The target is an ATP-binding protein with this sequence: MRLFDGPLDLSWRHCATTSDFLADLFALRFQSSRNDYMEVRHSIGYLVNELIENAVKFRAPGEIVIEASMDSECFKLKVSNDVDGENASEFQSLLADITVGDPKDLLIQRIEANAANPDMTGSGLGLLTLMSDYGARLAWIFSPADESDRICLETYASIPISQTHN

The starting binder is a nanobody, numbered sequentially along its chain: QVQLVESGGGLVQAGGSLRLSCAASGSTVSKYNMGWYRQAPGKQRELVAVIYTLGITAYADSVEGRSTISSDNAKNTVYLQLSSLKPEDTAVYYCNALRAFGAPLDWPESYWGQGTQVTVSS

Folding the sequences together gives this model.
């Protein structure tokens, strides 16, 4: 799936529509169990929405490429977009804060920091929630693009989907 | 394919300082998140410091205020300066080159050096 930043800029509504579509499409595998369907749909929807929103938030002009697949154990997502040098540095600083240590502890610390400092935007909470609460495995690769101030960002994600209710 | 060679380890007295070097060949360090890890006997390998591709640095709490990671792209070398060394800093220190932030699942471009021993005497 390819999203383009045309004359009508991509919006958060485009993110929600895309995430709902992918969540519905891939949750069909579980349609025989309403509880499993709803859980899988919610998990995929949350993952896709968070990653596409980050891609839209930090993007330089260009396409956003979304690749989704599912096997018997995991839903997998790859989001590719260009980022300018300033936004790339900002996002690396966030990733440095949230990828070292236990995601549950980091989530609690970041919630407490945001409550103590209302000027904070709550950046990284969605990513930490994915890692701590959804069992998500996230990875990011930054590569030089063709243009001097452009960075190609590839975001990889997987979440387990073979879990049963206990 | 990247090869990493650590140097600068050795025996040092508590309170002393060391500078570890990681010389890279086969690719440029600027393409990678360059990290220093350490492993004490009977413990898991742990992150010490990392310098990311855009120059942002991060440090483990255990070396708070006592370490500095830097790179010299002209020499294709990454350094770890350790100061105020403690006996608990005794470990083998490993250099790592990694393309990705986050979990290194299924990522083909992760490279490790052979390690250099740091021993801090009391």
């Amino acid at each position: 799936m390819r999203l383009f930043d045309g004359p009508l800029d991509l919006s958060w509504r485009h993110c929600a529509t895309t995430s709902d579509f992918l969540a519905d499409l891939f949750a069909l595998r579980f349609q025989s169990s309403r509880n499993d369907y709803m859980e899988v749909r919610h998990s995929i929807g949350y993952l896709v929405n968070e990653l596409i929103e980050n891609a839209v938030k930090f993007r330089a002009p260009g396409e956003i490429v979304i690749e989704a697949s599912m096997d018997s154990e995991c839903f997998k997502l790859k989001v590719s977009n260009d980022v300018d040098g300033e936004n790339a540095s900002e996002f690396q600083s966030l990733l440095a804060d949230i990828t070292v240590g236990d995601p549950k502890d980091l989530l609690i610390q970041r919630i407490e920091a945001n409550a103590a400092n209302p000027d904070m935007t709550g950046s990284g909470l969605g990513l930490l929630t994915l890692m701590s609460d959804y069992g998500a495995r996230l990875a990011w690769i930054f590569s030089p693009a063709d243009e001097s101030d452009r960075i190609c960002l590839e975001t990889y994600a997987s979440i387990p989907i073979s879990q049963t209710h206990n | 394919q990247v090869q990493l060679v650590e140097s600068g380890g050795g025996l040092v007295q508590a309170g002393g300082s060391l500078r570890l070097s990681c010389a890279a060949s086969g690719s440029t360090v600027s393409k990678y998140n360059m990290g220093w890890y350490r492993q004490a006997p009977g413990k898991q390998r742990e992150l010490v410091a990392v310098i990311y591709t855009l120059g942002i640095t991060a440090y483990a709490d255990s070396v708070e205020g006592r370490s500095t990671i830097s790179s010299d792209n002209a020499k294709n070398t990454v350094y770890l300066q350790l100061s105020s060394l403690k006996p608990e800093d005794t470990a083998v220190y490993y250099c790592n080159a990694l393309r990705a932030f986050g979990a290194p699942l299924d990522w083909p471009e992760s490279y490790w050096g052979q390690g250099t021993q740091v021993t801090v005497s009391s």

Nothing here is measured in a lab: the structures and all effects on binding are computed predictions.

## Candidate 1: Y52F/I56L

The starting design is the first template, meaning the best design so far. In its CDR2 loop, Tyr52 rests on the target's Ala96, and Ile56 on the target's Gln92 and Ser93. After Y52F/I56L, the modelled interface is plausibly less stable. No reliable bound structure emerges, and the effects of the two substitutions cannot be separated. The template stays.

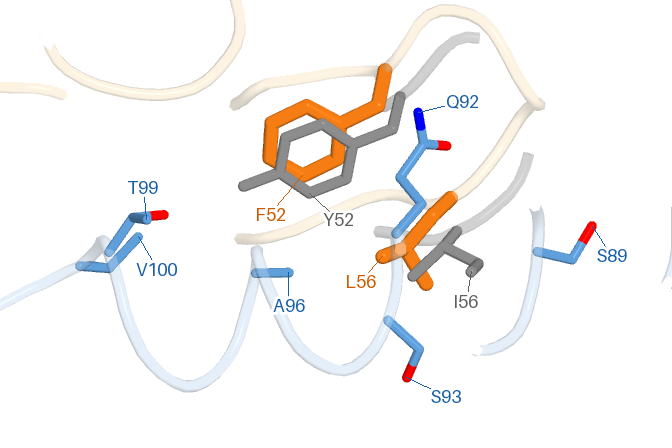
Y52F/I56L near target Gln92, Ser93 and Ala96, with old side chains in gray, new ones in orange and target residues in blue. Only one of the repeated predictions is pictured each time, with dashes for its possible hydrogen bonds; the description keeps to bonds found in a majority of the models.

## Candidate 2: I56T

This time Ile56, against target Gln92 and Ser93, changes alone. With I56T present, the binder's grip is predicted to stay about the same. Threonine only grazes target Ser93, while binder Pro108 picks up target Ile141, which may offset the lost packing. The template keeps isoleucine.

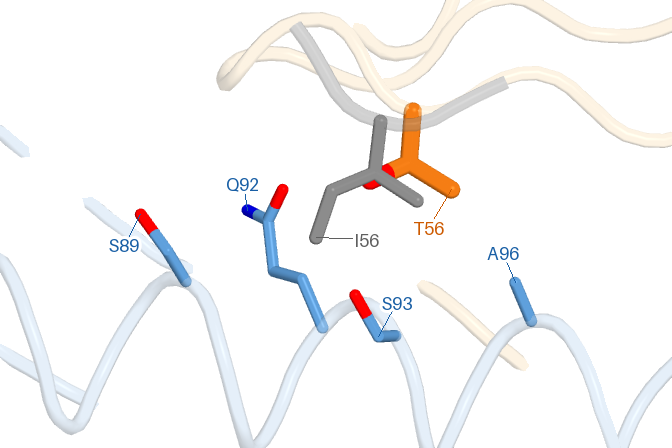
I56T beside target Gln92 and Ser93.

## Candidate 3: G102R

Gly102, in the binder's CDR3 loop, brushes target Thr99 and Leu138. The prediction places G102R far below the template, with no dependable binding pose. Arginine may be too large for the space, or the loop may need a backbone shape that glycine adopts most easily.

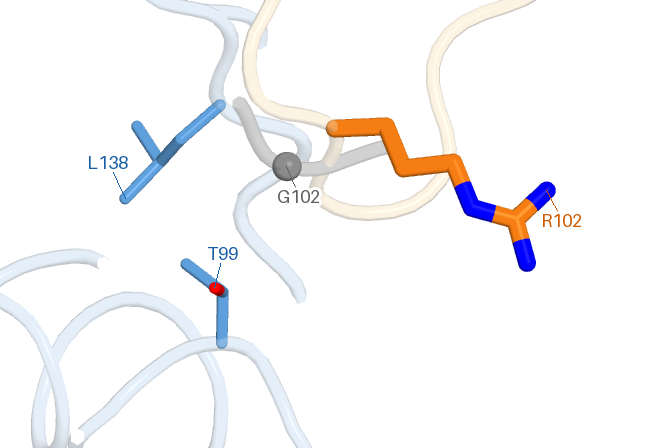
G102R with target Thr99 and Leu138.

## Candidate 4: L54I/A100G

In CDR2, Leu54 lies across the target's helical Ala88, Ser89 and Gln92, and its backbone hydrogen-bonds to that glutamine. In CDR3, Ala100 sits against target Ile141. L54I/A100G appears detrimental to predicted binding.

Ile54 retains only the packing against Gln92, and Gly100 skims target Trp140 and Ile141. Binder Thr53 loses its hydrogen bond to Gln92, and binder Phe101 its packing against Trp140. New hydrogen bonds, from binder Tyr52 to target Thr99 and between the backbones of binder Arg99 and target Phe142, do not compensate, nor does binder Pro108 meeting target Tyr156. Both substitutions thin the packing, so either could be responsible.

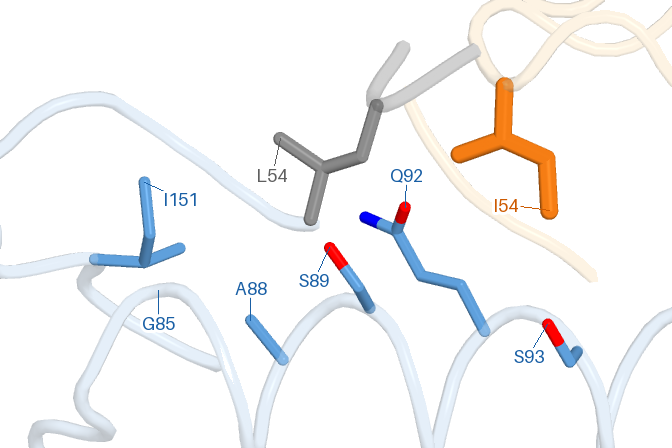
L54I among target Ala88, Ser89 and Gln92.

## Candidate 5: A103F

Binder Ala103 shares a backbone hydrogen bond with Leu138, on a target strand. For the A103F variant, computed affinity stays roughly level with the template. The bond survives, the ring reaches target Thr99, Pro103 and Met131, and binder Tyr52 gains contact with target Gln92. The contacts do not explain why this extra packing brings no benefit. Alanine stays.

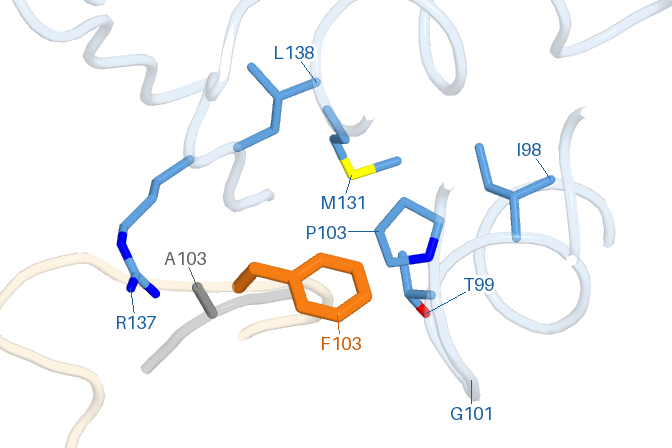
A103F with target Thr99, Pro103, Met131 and Leu138.

## Candidate 6: L54Y

Here binder Leu54, spanning target Ala88, Ser89 and Gln92, is the only residue replaced. If L54Y is made, binding is expected to be compromised. Tyrosine leans on Gln92 alone, and the backbone hydrogen bond disappears. A broad, rigid ring seems to follow this helix surface less well than leucine's forked tip.

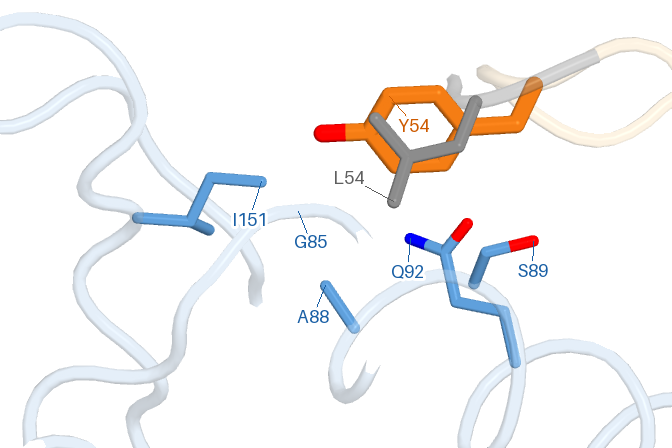
L54Y beside target Ala88, Ser89 and Gln92.

## Candidate 7: L105D

Leu105 in CDR3 lies against target Arg137. After L105D, the modelled interface is plausibly as stable as before. Aspartate could in principle pair with the arginine, but it makes no lasting target contact, while binder Leu54 gains one with target Ile151. The packing of Leu105 seems dispensable, and the template is unchanged.

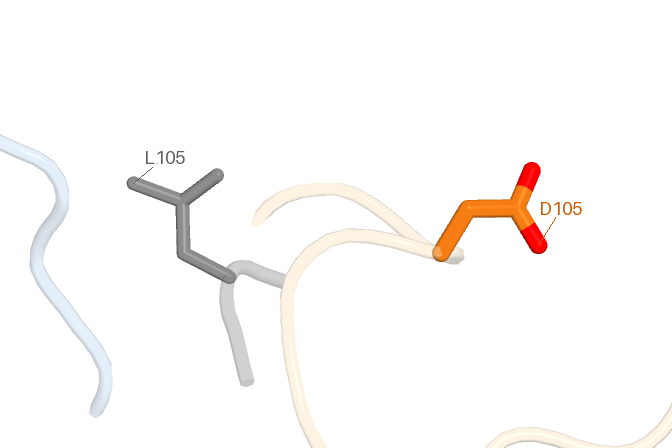
L105D, with the old binder laid onto the new pose and no target residue close enough to draw.

## Candidate 8: I56P/F101G

Binder Ile56 touches target Gln92 and Ser93. Binder Phe101 sits between the target's helix (Gln92, Leu95) and strand (Trp140, Phe142), with a backbone-to-backbone hydrogen bond to Trp140. Provided I56P/F101G is present, the binder's hold is predicted to tighten greatly, and this candidate becomes the template.

Pro56 keeps both helix contacts, while Gly101 keeps only the backbone bond. Binder Tyr52 now touches target Gln92 and hydrogen-bonds to target Thr99, and binder Ala58 settles on target Ala96. Proline may stiffen CDR2 in a useful shape, or removing the bulky ring may let the loops seat better. Neither substitution is tried alone, so the credit stays with the pair.

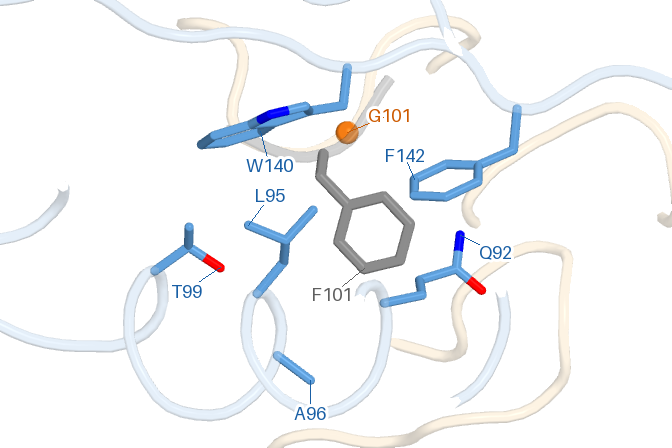
F101G among target Gln92, Leu95, Trp140 and Phe142.

## Candidate 9: G101I

The template's new Gly101 holds target Trp140 through its backbone only. The prediction puts G101I above the template, so isoleucine is carried forward alongside Pro56.

Ile101 keeps the backbone bond and restores packing against target Gln92, Leu95, Trp140 and Phe142. Binder Tyr52 gives up its hydrogen bond to target Thr99, and target Arg137 loses both its packing with binder Pro104 and its salt bridge with binder Asp106. Filling this largely hydrophobic pocket probably outweighs those losses.

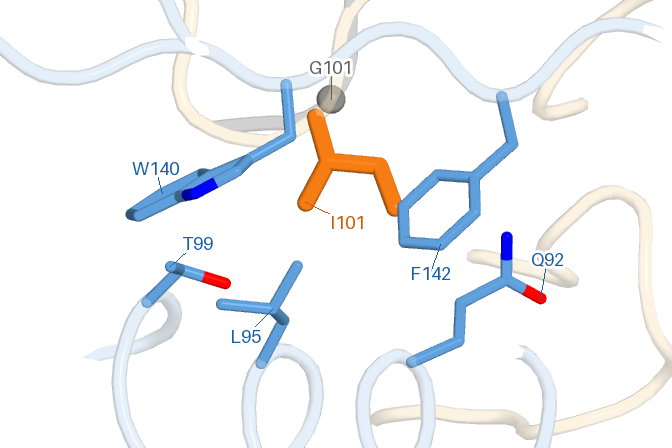
G101I with target Gln92, Leu95, Trp140 and Phe142.

## Candidate 10: A58G

The methyl group of Ala58, in CDR2, meets target Ala96 and Val100. A58G appears inconsequential for predicted binding. Glycine hardly reaches Ala96, but binder Tyr52 gains packing with target Leu95 and a hydrogen bond to target Thr99, which may balance the loss. The template keeps alanine.

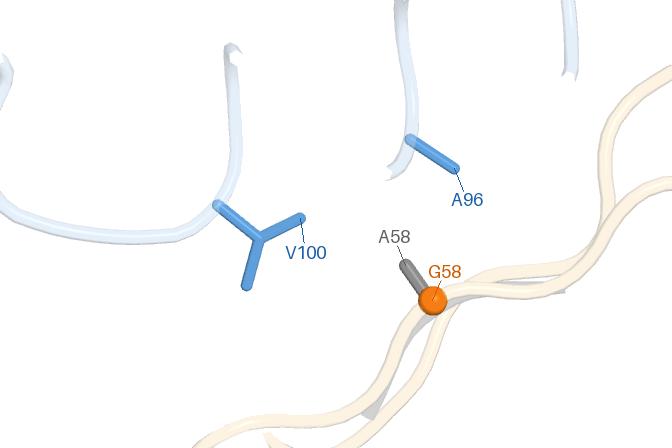
A58G beside target Ala96 and Val100.

## Candidate 11: Y52L

Binder Tyr52 rests against target Gln92 and Ala96. For the Y52L variant, predicted affinity stays about level. Leucine covers the same two residues, and binder Leu54 adds a contact with target Ile151. Neither the ring nor the hydroxyl seems essential in this setting, but without a gain, tyrosine remains.

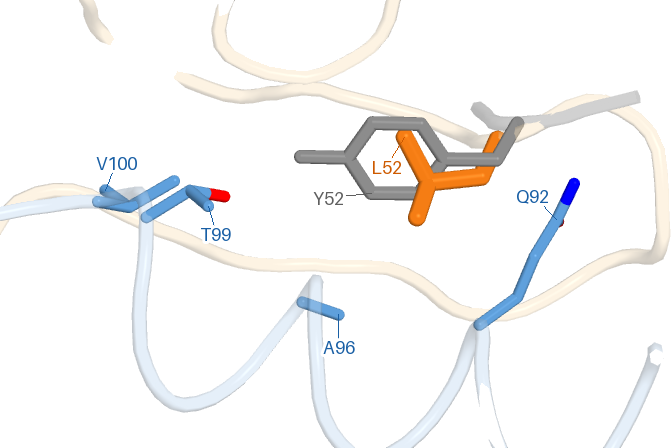
Y52L with target Gln92 and Ala96.

## Candidate 12: L54N

Binder Leu54 still covers target Ala88, Ser89 and Gln92, with its backbone bonded to Gln92. If L54N is made, binding is expected to be severely compromised. The binder can no longer be placed with confidence. Asparagine is close to leucine in size but polar, which suggests that nonpolar character matters here as well as shape.

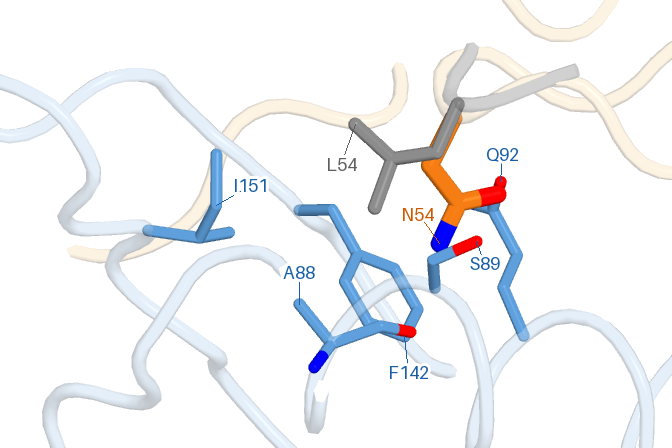
L54N laid onto the template's pose, near target Ala88, Ser89 and Gln92.

## Candidate 13: G102S

Binder Gly102 makes only glancing contact with target Thr99 and Leu138. After G102S, the modelled interface is plausibly far less stable. Serine just brushes target Arg137 instead. Since a small side chain is costly here, as arginine is, the loop probably needs glycine's backbone freedom or has no room for any side chain.

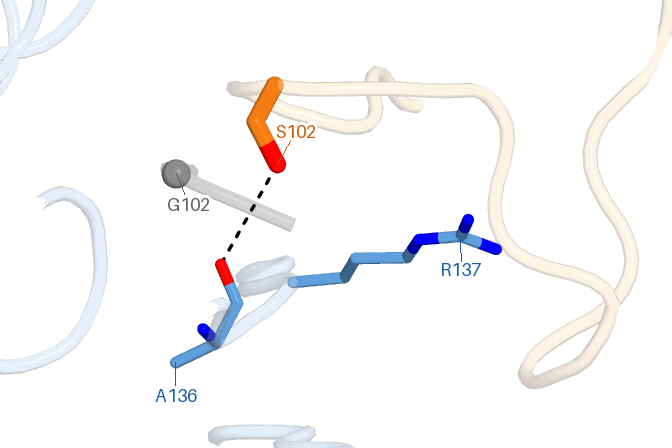
G102S near target Ala136 and Arg137, with the old binder laid onto the new pose.

## Candidate 14: Y52L/L105Y

Binder Tyr52 touches target Gln92 and Ala96, while binder Leu105 has no persistent target contact in this template. With Y52L/L105Y present, the binder's hold is predicted to loosen sharply. No trustworthy pose is available to explain why. Y52L alone is neutral, so suspicion falls on the bulky Tyr105 or on the combination.

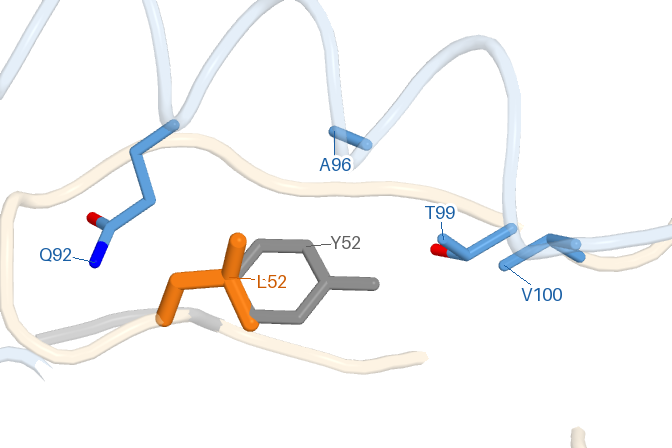
Y52L from the Y52L/L105Y variant, laid onto the template's pose near target Gln92 and Ala96.

## Candidate 15: W107L

Trp107 in CDR3 lies over Ala139 and Tyr156 on the target's strands. The prediction ranks W107L far below the template and leaves the bound arrangement uncertain. Leucine is hydrophobic too, but it probably cannot cover this patch as tryptophan's broad, flat rings do.

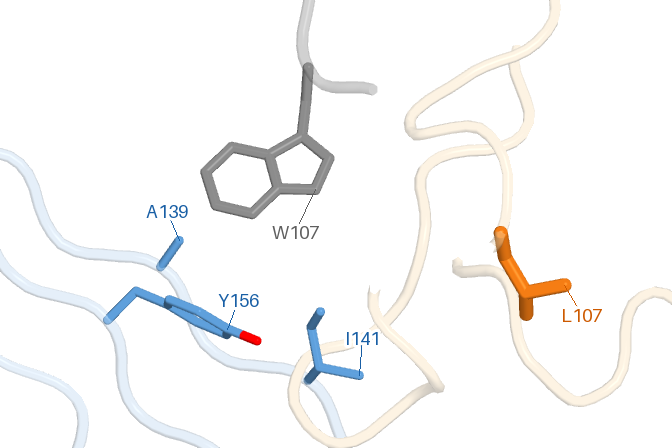
W107L laid onto the template's pose, with target Ala139, Ile141 and Tyr156.

## Candidate 16: Y52L/P104G

Binder Tyr52, against target Gln92 and Ala96, now changes together with binder Pro104, which lightly touches target Arg137. Y52L/P104G appears highly detrimental to predicted binding, and no convincing complex emerges. Given that Y52L is tolerated alone, swapping rigid proline for flexible glycine may unsettle CDR3, although a joint effect remains possible.

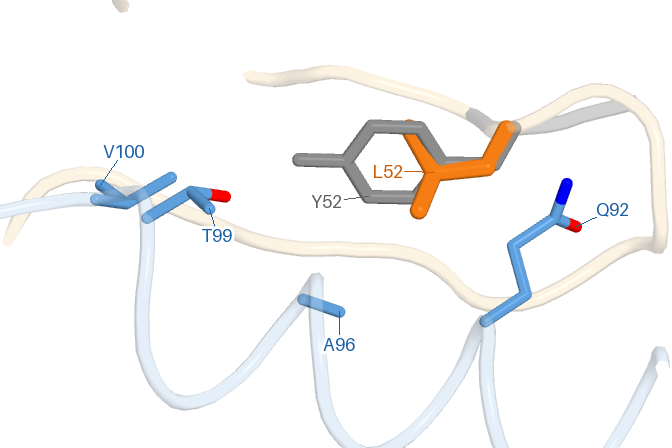
Y52L from the Y52L/P104G variant, laid onto the template's pose near target Gln92 and Ala96.

## Candidate 17: I101R

Binder Ile101 fills the pocket of target Gln92, Leu95, Trp140 and Phe142 and bonds to the Trp140 backbone. For the I101R variant, computed affinity falls steeply. There is no reliable pose to inspect, but burying a long, charged side chain among mostly nonpolar residues is likely to be expensive.

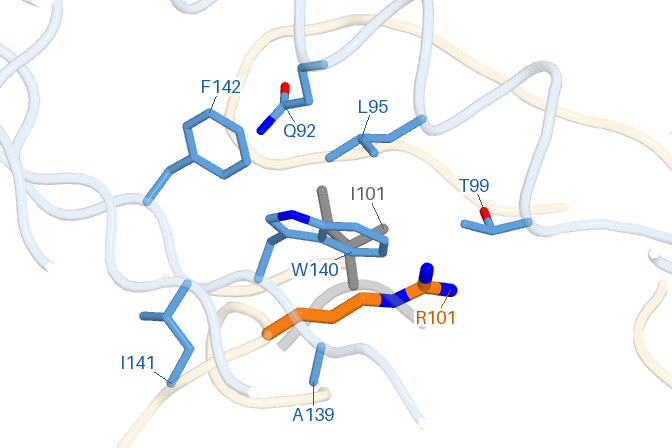
I101R laid onto the template's pose, among target Gln92, Leu95, Trp140 and Phe142.

## Candidate 18: L54N/I101D

Binder Leu54 lies on target Ala88, Ser89 and Gln92, and binder Ile101 on target Gln92, Leu95, Trp140 and Phe142. If L54N/I101D is made, binding is expected to suffer badly. The pose is again unresolved. Aspartate's charge probably suits the pocket poorly, but L54N alone already causes a large drop, so the share due to I101D is unknown.

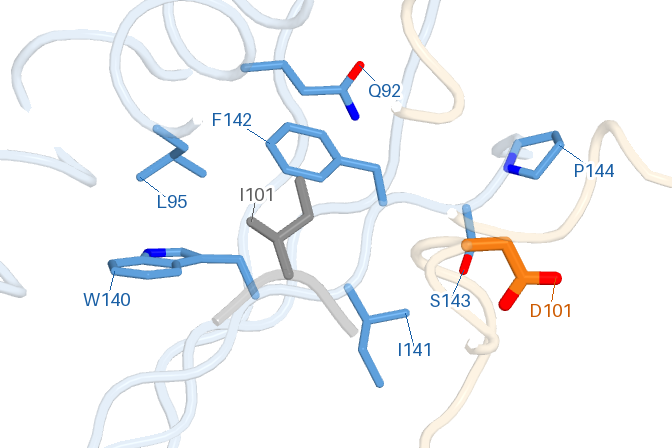
I101D laid onto the template's pose, with target Gln92, Leu95, Trp140 and Phe142.

## What this target wants

The best design is candidate 9, which differs from the start by I56P/F101I. It is predicted to bind far better than the start, with a confidently modelled interface.

Its sequence is: QVQLVESGGGLVQAGGSLRLSCAASGSTVSKYNMGWYRQAPGKQRELVAVIYTLGPTAYADSVEGRSTISSDNAKNTVYLQLSSLKPEDTAVYYCNALRAIGAPLDWPESYWGQGTQVTVSS

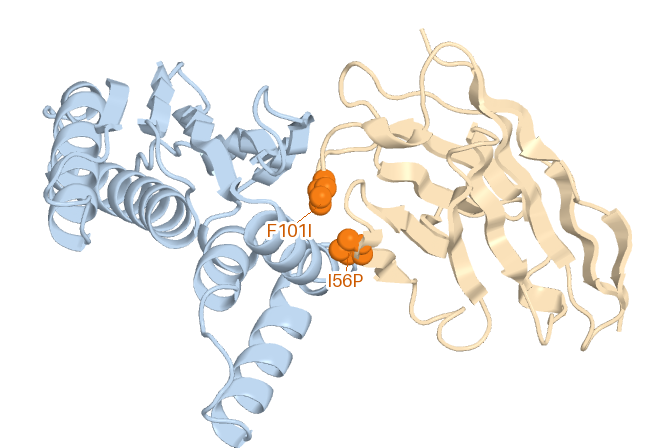
The final complex, with the target in pale blue, the binder in pale orange and the I56P/F101I side chains as orange spheres.

The predictions favor a binder that holds the target's helix with CDR2 and the neighboring strands with CDR3. On the helix, binder Thr53 and Leu54 hydrogen-bond to target Gln92, and leucine fares better than tyrosine or asparagine. Binder Pro56 rests on target Gln92 and Ser93, though its benefit is seen only as part of a pair. Binder positions 52 and 58 are more forgiving, accepting leucine and glycine respectively as single substitutions, and framework Leu47 adds contact with target Val100.

In CDR3, the predictions favor a backbone hydrogen bond from position 101 to target Trp140, with a medium-sized hydrophobic side chain such as isoleucine reaching target Leu95 and Phe142. They also favor glycine at binder position 102 and the large aromatic Trp107 over target Ala139 and Tyr156. Binder Arg99 and Ala100 complete the strand contacts, at target Ser143 and Ile141 respectively.

The substitutions to avoid are those that put a charge at binder position 101, a side chain at 102, a polar or aromatic residue at 54, or a smaller residue at 107. P104G and L105Y also call for caution, at least alongside Y52L. As Gly102 shows, a binder residue can make very little contact and still matter greatly to predicted binding.